The target is a DUF2690 domain-containing protein from Streptomyces.

Target sequence: MHLRNTVVTALATAAGITLGLLPATVTTAVAAPSPTANACTPGDARVVRSSDMAGPLVELLYSPSCRTAWGRVKQASSGDRVEVKNRLGARKTATVAGGSTTAKTGSVNDRNTQAWACVTTRSDNVACTDAY

Starting minibinder: QAERDRERARKAFKRYVEEQKKDPNYRLTEEEGVELFRALRKQLGLPSKITDEEIRRYVRQYLKYLSYQ

The predicted pose of the binder on its target:
């Protein structure tokens, strides 16, 4: 993150020895917003890994701004399940609904860790993406 | 009906491996997994319509899945 610290000195500098008064107002400019405040847009997600080895296409999507990952399955059948996990034990799942061929999971954290997605078909076939 | 036979074989394989993994020293290579799947298919009396390529693909993917658990 590039931080433009143009020091905003509220220079209440009279020519006095009031320098004992810190330009304390300067120190209040430190509130860098958390990345989780309003900077995180899940719509920036992109497919970073995929696999079709179980038949359906399972995808791992990653949002760089949120540092989160989720799983999606396409070309699937009702009852197929998709999951996303990370190395810290977080896990989200979804099941393909009747009449649908797709599903997507909720997100797991992927900051300073890795995540992957797996599909398990109704007939117990299975495939996972590589980690990202 | 062939997909139901694949399902039965996969479930038997998973159940067997999960039981064996209670021993922390149990290890299963891809080749051993393929042989185990074939043995379980024969034990269940299932048709040989499940090809060797399908068996190896499933075993490889299941072992990858286990490595992530």
């Amino acid at each position: 993150m590039h931080l433009r610290n143009t020091v905003v000195t509220a220079l209440a500098t009279a020519a006095g020895i009031t320098l004992g008064l810190l330009p304390a107002t300067v120190t209040t400019a430190v509130a860098a917003p958390s990345p989780t405040a309003n900077a995180c847009t899940p719509g920036d997600a992109r497919v970073v890994r995929s696999s079709d080895m179980a038949g359906p296409l399972v995808e791992l999507l990653y949002s760089p701004s949120c540092r989160t990952a989720w799983g999606r399955v396409k070309q699937a059948s009702s009852g197929d399940r998709v999951e996303v996990k990370n190395r810290l034990g977080a896990r989200k799942t979804a099941t393909v609904a009747g009449g649908s061929t797709t599903a997507k999971t909720g997100s797991v954290n992927d900051r300073n860790t890795q995540a992957w997605a797996c599909v398990t078909t109704r007939s117990d076939n299975v495939a996972c993406t590589d980690a990202y | 009906q062939a997909e139901r036979d694949r399902e039965r074989a996969r479930k038997a394989f998973k159940r067997y491996v999960e039981e064996q993994k209670k021993d922390p020293n149990y290890r299963l290579t891809e080749e051993e997994g393929v042989e185990l799947f074939r043995a379980l298919r024969k034990q269940l009396g299932l048709p040989s319509k499940i090809t060797d390529e399908e068996i190896r693909r499933y075993v490889r993917q299941y072992l990858k899945y286990l490595s992530y658990q």

All structures and binding outcomes here are computational estimates, and none has been measured.

What happens if the binder changes Y to F at position 68, in helix 3? The substitution is predicted to stabilize the complex, and this design becomes the current lead. The ring still rests on target W116 and C128 but loses its hydrogen bonds to the backbone of T129 and A131. Binder Q61 gains one to the backbone of target C128, which may compensate.

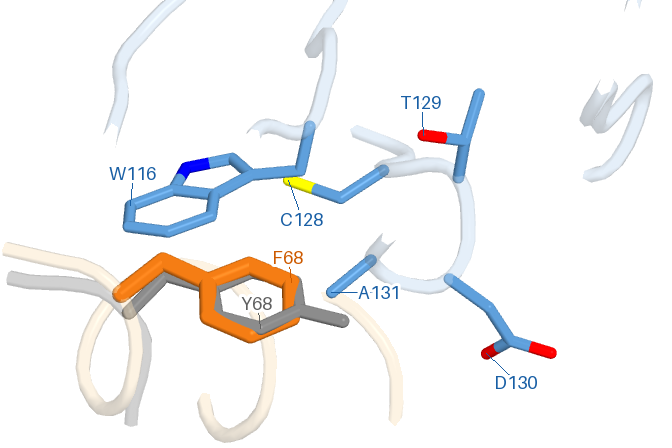
Y to F at position 68 near target W116, C128, T129 and A131, with the old side chain gray, the new one orange and the target's residues blue. Each close-up shows one of several predicted models, with close polar atoms joined by dashes; a bond that most other predictions lack is treated as absent in the text.

How about E to N at position 7, K to R at 64 and F to R at 68? The modelled interaction gets much weaker, with no reliable pose. Previously, binder E7 touched target S123, and K64 paired with target D130. A charged arginine may suit the nonpolar site of F68 poorly, but this step cannot separate the causes.

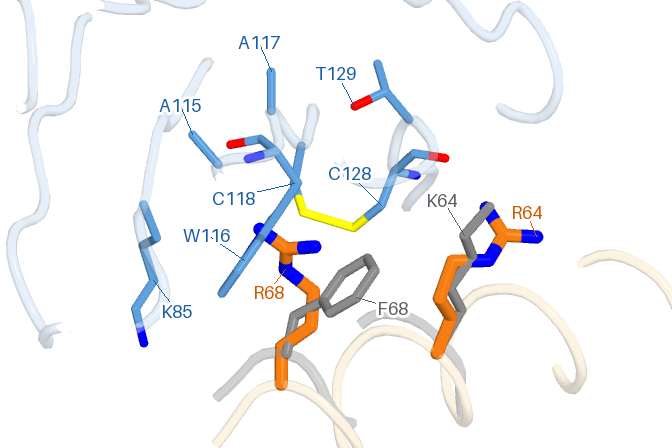
F to R at 68 and K to R at 64, overlaid on the earlier pose near target W116 and C128.

What does Q to E at position 61 do? It comes out far behind in the prediction, and the binder cannot be placed with confidence. Glutamine lay against target M53, V126 and A127 and bonded to the C128 backbone. Glutamate's side chain cannot donate a hydrogen bond, which may matter in this design.

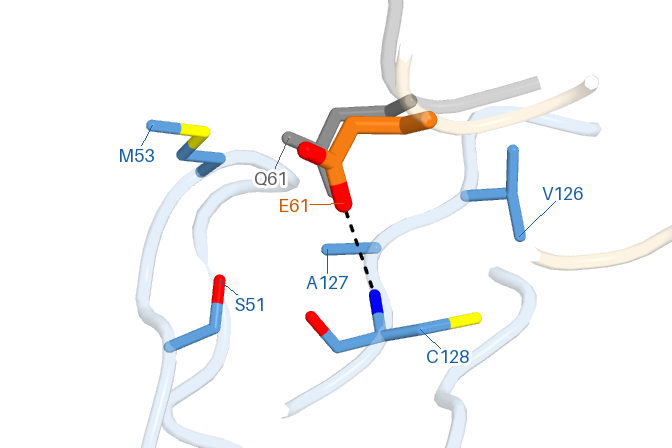
Q to E at 61 beside target M53, V126, A127 and C128.

And if we combine E to A at position 18 with F to Y at 68? The pair outperforms the current lead in silico, and both are kept. Y68 regains its bonds to the backbone of target T129 and A131, while binder Q61 loses its own to target C128. Only A18 now differs from the start, so it appears helpful. Contacts do not explain why, since neither residue there steadily touches the target, though alanine may steady helix 1.

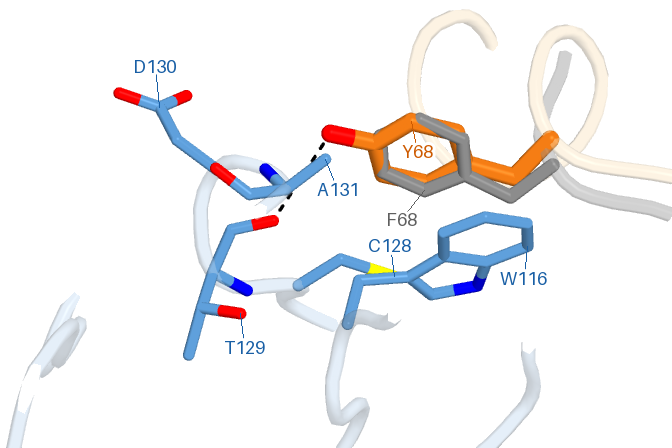
F to Y at 68 beside target W116, C128, T129 and A131.

What follows from Y to E at position 68 with Q to L at 69? Together they are predicted to destabilize the complex greatly, leaving no dependable pose. The binder's terminal Q69 only grazed target K85, so losing the ring against target W116 and C128 is the likelier cause.

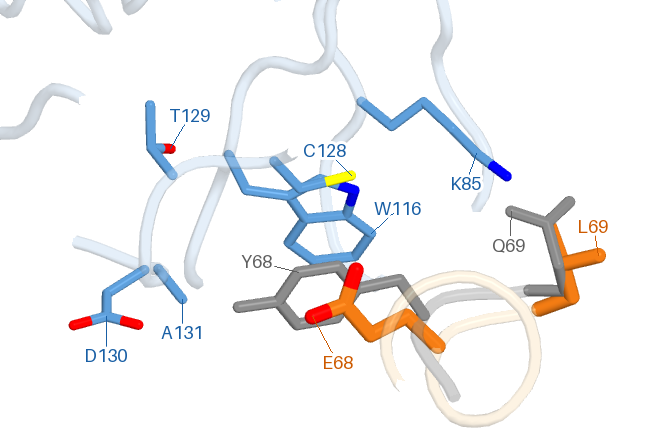
Y to E at 68 and Q to L at 69, overlaid on the earlier pose near target K85 and W116.

How does the binder fare with R to E at position 6, K to P at 14 and K to R at 64? This step is computed to be highly unfavorable, and its geometry is uncertain. Binder R6 had no steady partner, but K14 and K64 formed salt bridges with target D124 and D130, respectively. Proline removes a charge and may also kink helix 1.

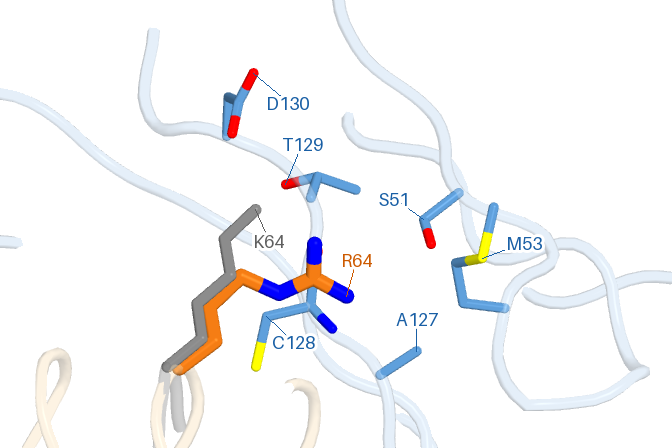
K to R at 64, overlaid on the earlier pose near target C128 and D130.

What about E to N at position 7 alone? It underperforms badly in silico. Both side chains touch target S123, so the contacts offer no explanation. One possibility is asparagine's lower tendency to form a helix.

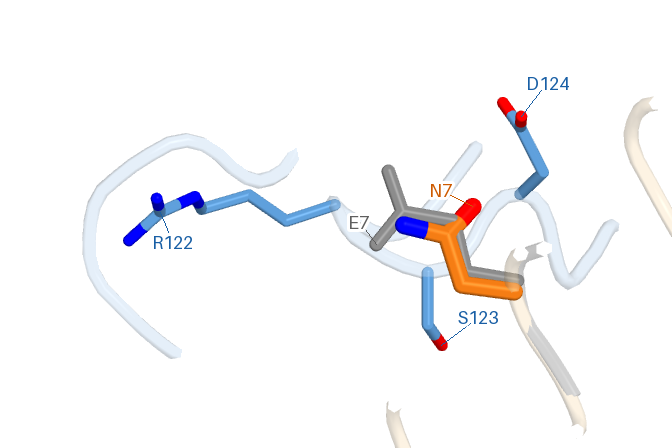
E to N at 7 beside target R122, S123 and D124.

Where do Q to K at position 20 and Q to E at 61 take us? The prediction is essentially unchanged, and the current lead stays. Position 20, in helix 1, makes no lasting contact, while E61 keeps target M53 and A127 but loses V126. Glutamate may be tolerated now because Q61 in this Y68 design has no backbone bond to give up.

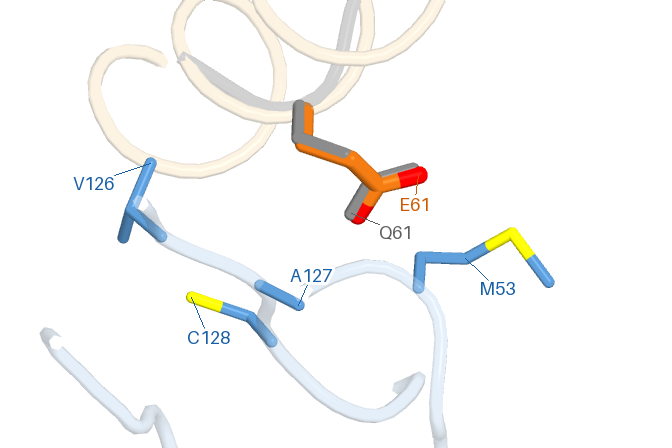
Q to E at 61 beside target M53, V126 and A127.

What if we change E to K at position 3, R to E at 10 and Y to F at 58? The design falls far behind in the prediction, with no convincing placement. Binder E3 and R10 hydrogen-bonded to target S123, R10 also lay along target D124 and N125, and Y58 met that same N125. Reversing the charge at 10 plausibly repels D124, although it is not tested alone.

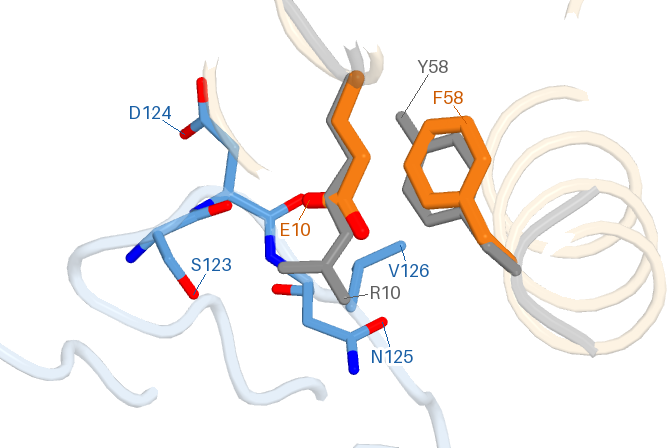
R to E at 10 and Y to F at 58, overlaid on the earlier pose near target S123, D124 and N125.

What is the effect of Y to M at position 65? The modelled interaction weakens sharply, and no trustworthy pose emerges. From helix 3, tyrosine covered target C118, V126 and C128. Methionine is also hydrophobic, so this patch seems to need something more, perhaps a broad, rigid ring.

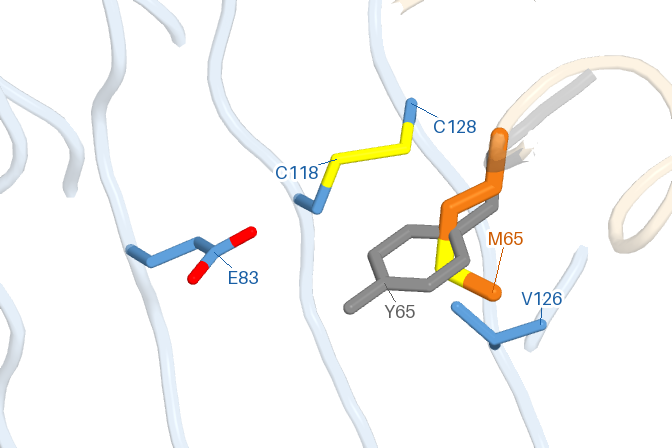
Y to M at 65, overlaid on the earlier pose near target C118, V126 and C128.

How do R to N at position 10, Y to H at 58 and Y to I at 62 work together? They are computed to be strongly unfavorable, leaving the new contacts unknown. The binder's tyrosines sat against target N125 and V126, and R10 reached target S123. Smaller side chains may fail to span those gaps.

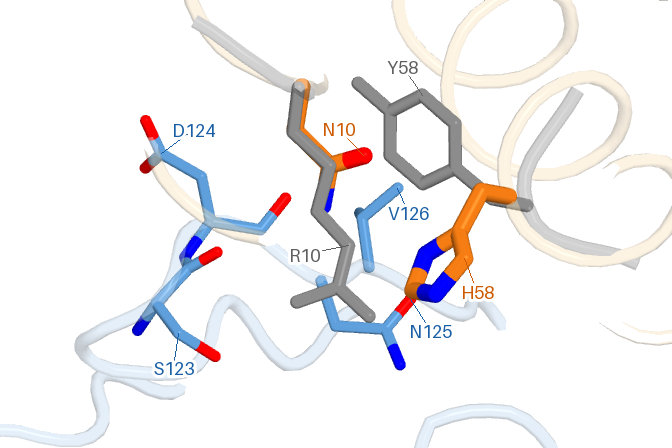
R to N at 10 and Y to H at 58, overlaid on the earlier pose near target S123, D124 and N125.

What would you expect from E to D at position 3, Y to W at 58 and Y to R at 62? This combination underperforms by a wide margin in silico and has no clear pose. Aspartate may fall short of target S123, tryptophan may crowd N125, and arginine would bring charge to nonpolar V126. Any of these could contribute.

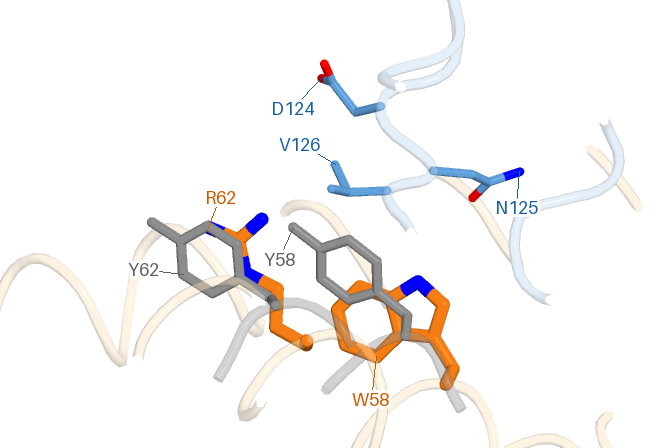
Y to W at 58 and Y to R at 62 near target D124, N125 and V126.

What does Q to E at position 61 do by itself in the current lead? It comes out about level in the prediction and is not kept. Again, contact with target V126 goes while M53 and A127 remain. The same substitution was very costly alongside binder E18 and F68, so its effect depends on the surrounding design.

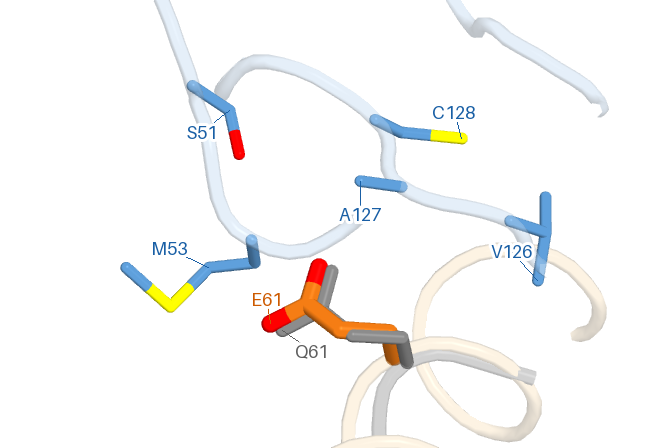
Q to E at 61 near target S51, M53, V126 and A127.

And E to A at position 7, R to T at 27 and L to R at 66? The set is predicted to destabilize the complex severely, with the binder's placement unresolved. Only E7 had a steady partner, target S123. Changing the binder's loop at 27 or helix 3 at 66 could also disturb its own fold.

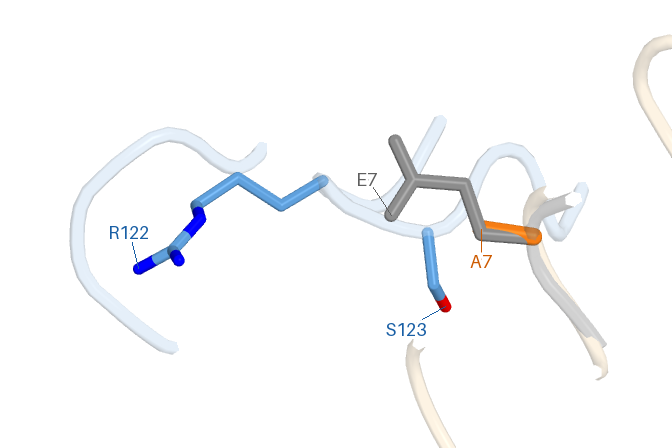
E to A at 7, overlaid on the earlier pose near target R122 and S123.

What comes of Q to K at position 20, Y to F at 58 and Q to E at 61? The modelled interaction gets stronger, and all three pass into the current lead. K20 has no steady contact, F58 still meets target N125, and E61 touches target M53 and A127. Since the substitutions at 20 and 61 were neutral as a pair, F58 makes the difference in this setting. It may help by keeping the ring while shedding a hydroxyl that made no bond to the target.

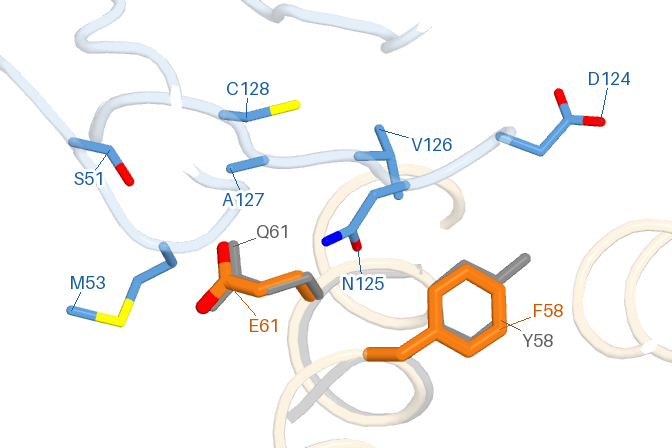
Q to E at 61 and Y to F at 58 beside target M53, N125 and A127.

How does the complex respond to E to R at position 61? The substitution is computed to be very unfavorable, and no credible pose is found. Glutamate fitted against target M53 and A127, where arginine may be too long or may repel the binder's nearby R57 and K64.

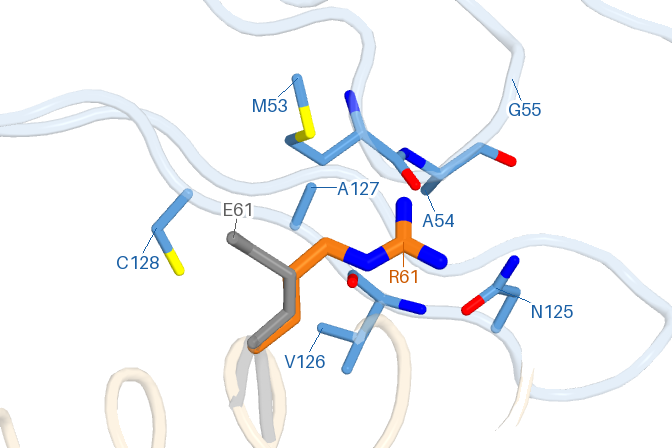
E to R at 61, overlaid on the earlier pose near target M53 and A127.

What about E to P at position 61? It lands far behind in the prediction, also without a settled pose. Proline lacks the backbone hydrogen a helix relies on, so it probably distorts helix 3 where it faces target M53 and A127.

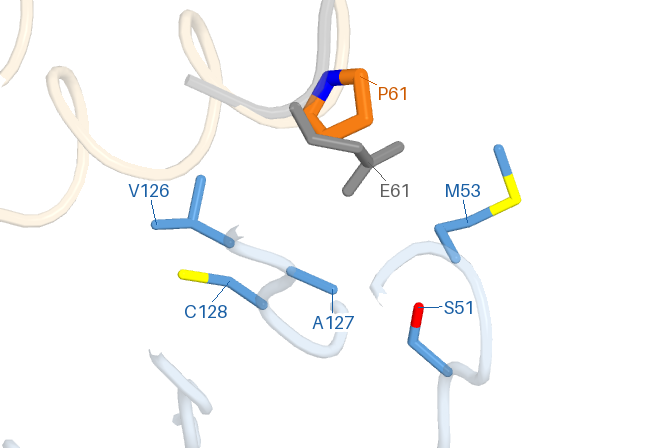
E to P at 61 near target M53, V126 and A127.

What happens with Y to Q at position 68? The modelled interaction becomes much weaker. Glutamine still touches target W116 but loses C128 and the backbone bonds to T129 and A131. Phenylalanine did well earlier without those bonds, so the missing ring is the likelier explanation.

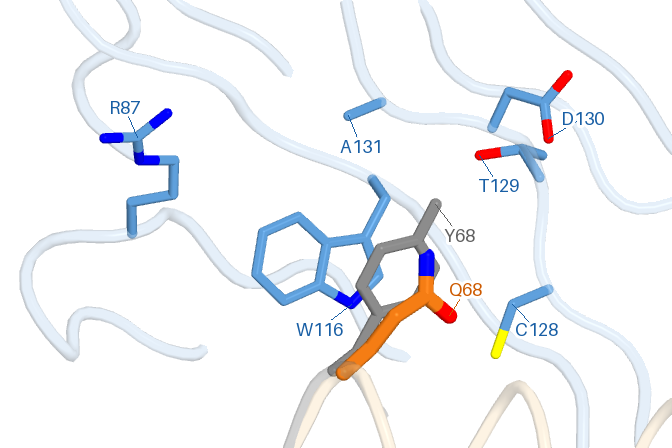
Y to Q at 68 beside target W116, C128, T129 and A131.

The best design overall carries E to A at position 18, Q to K at 20, Y to F at 58 and Q to E at 61. It far outperforms the start in silico, with a confidently predicted interface.

Final sequence: QAERDRERARKAFKRYVAEKKKDPNYRLTEEEGVELFRALRKQLGLPSKITDEEIRRFVREYLKYLSYQ

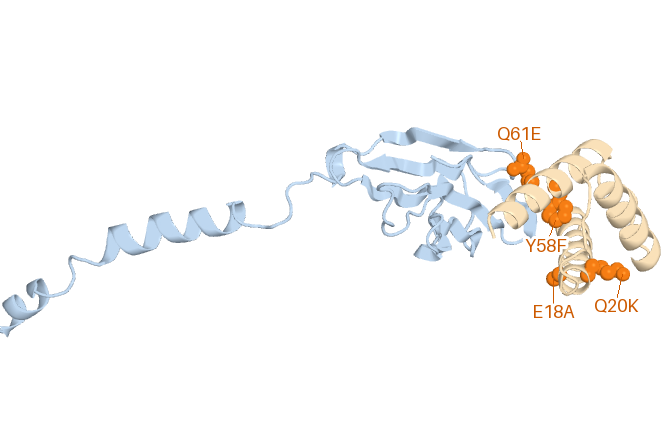
The whole final complex, with the target pale blue, the binder pale orange and side chains that differ from the start as orange spheres.

So what does this target want from a binder? Along helix 3, the predictions favor aromatic rings: F58 on target N125, Y62 on V126, Y65 across C118, V126 and C128, and tyrosine or phenylalanine at 68 on W116 and C128. Binder position 61 suits glutamine, or glutamate in designs with A18 and Y68, while K64 supplies a positive partner for target D130.

Along helix 1, they favor polar side chains facing the target's loop, with binder E3, E7 and R10 at target S123, and binder K11 and K14 pairing with target D124. Alanine at 18 appears to help indirectly. The predictions argue against methionine at 65, glutamine at 68, arginine or proline at 61, and asparagine at 7. Replacing R10, Y62 or K64, or putting proline in helix 1, also looks risky, though that evidence comes only from combined substitutions.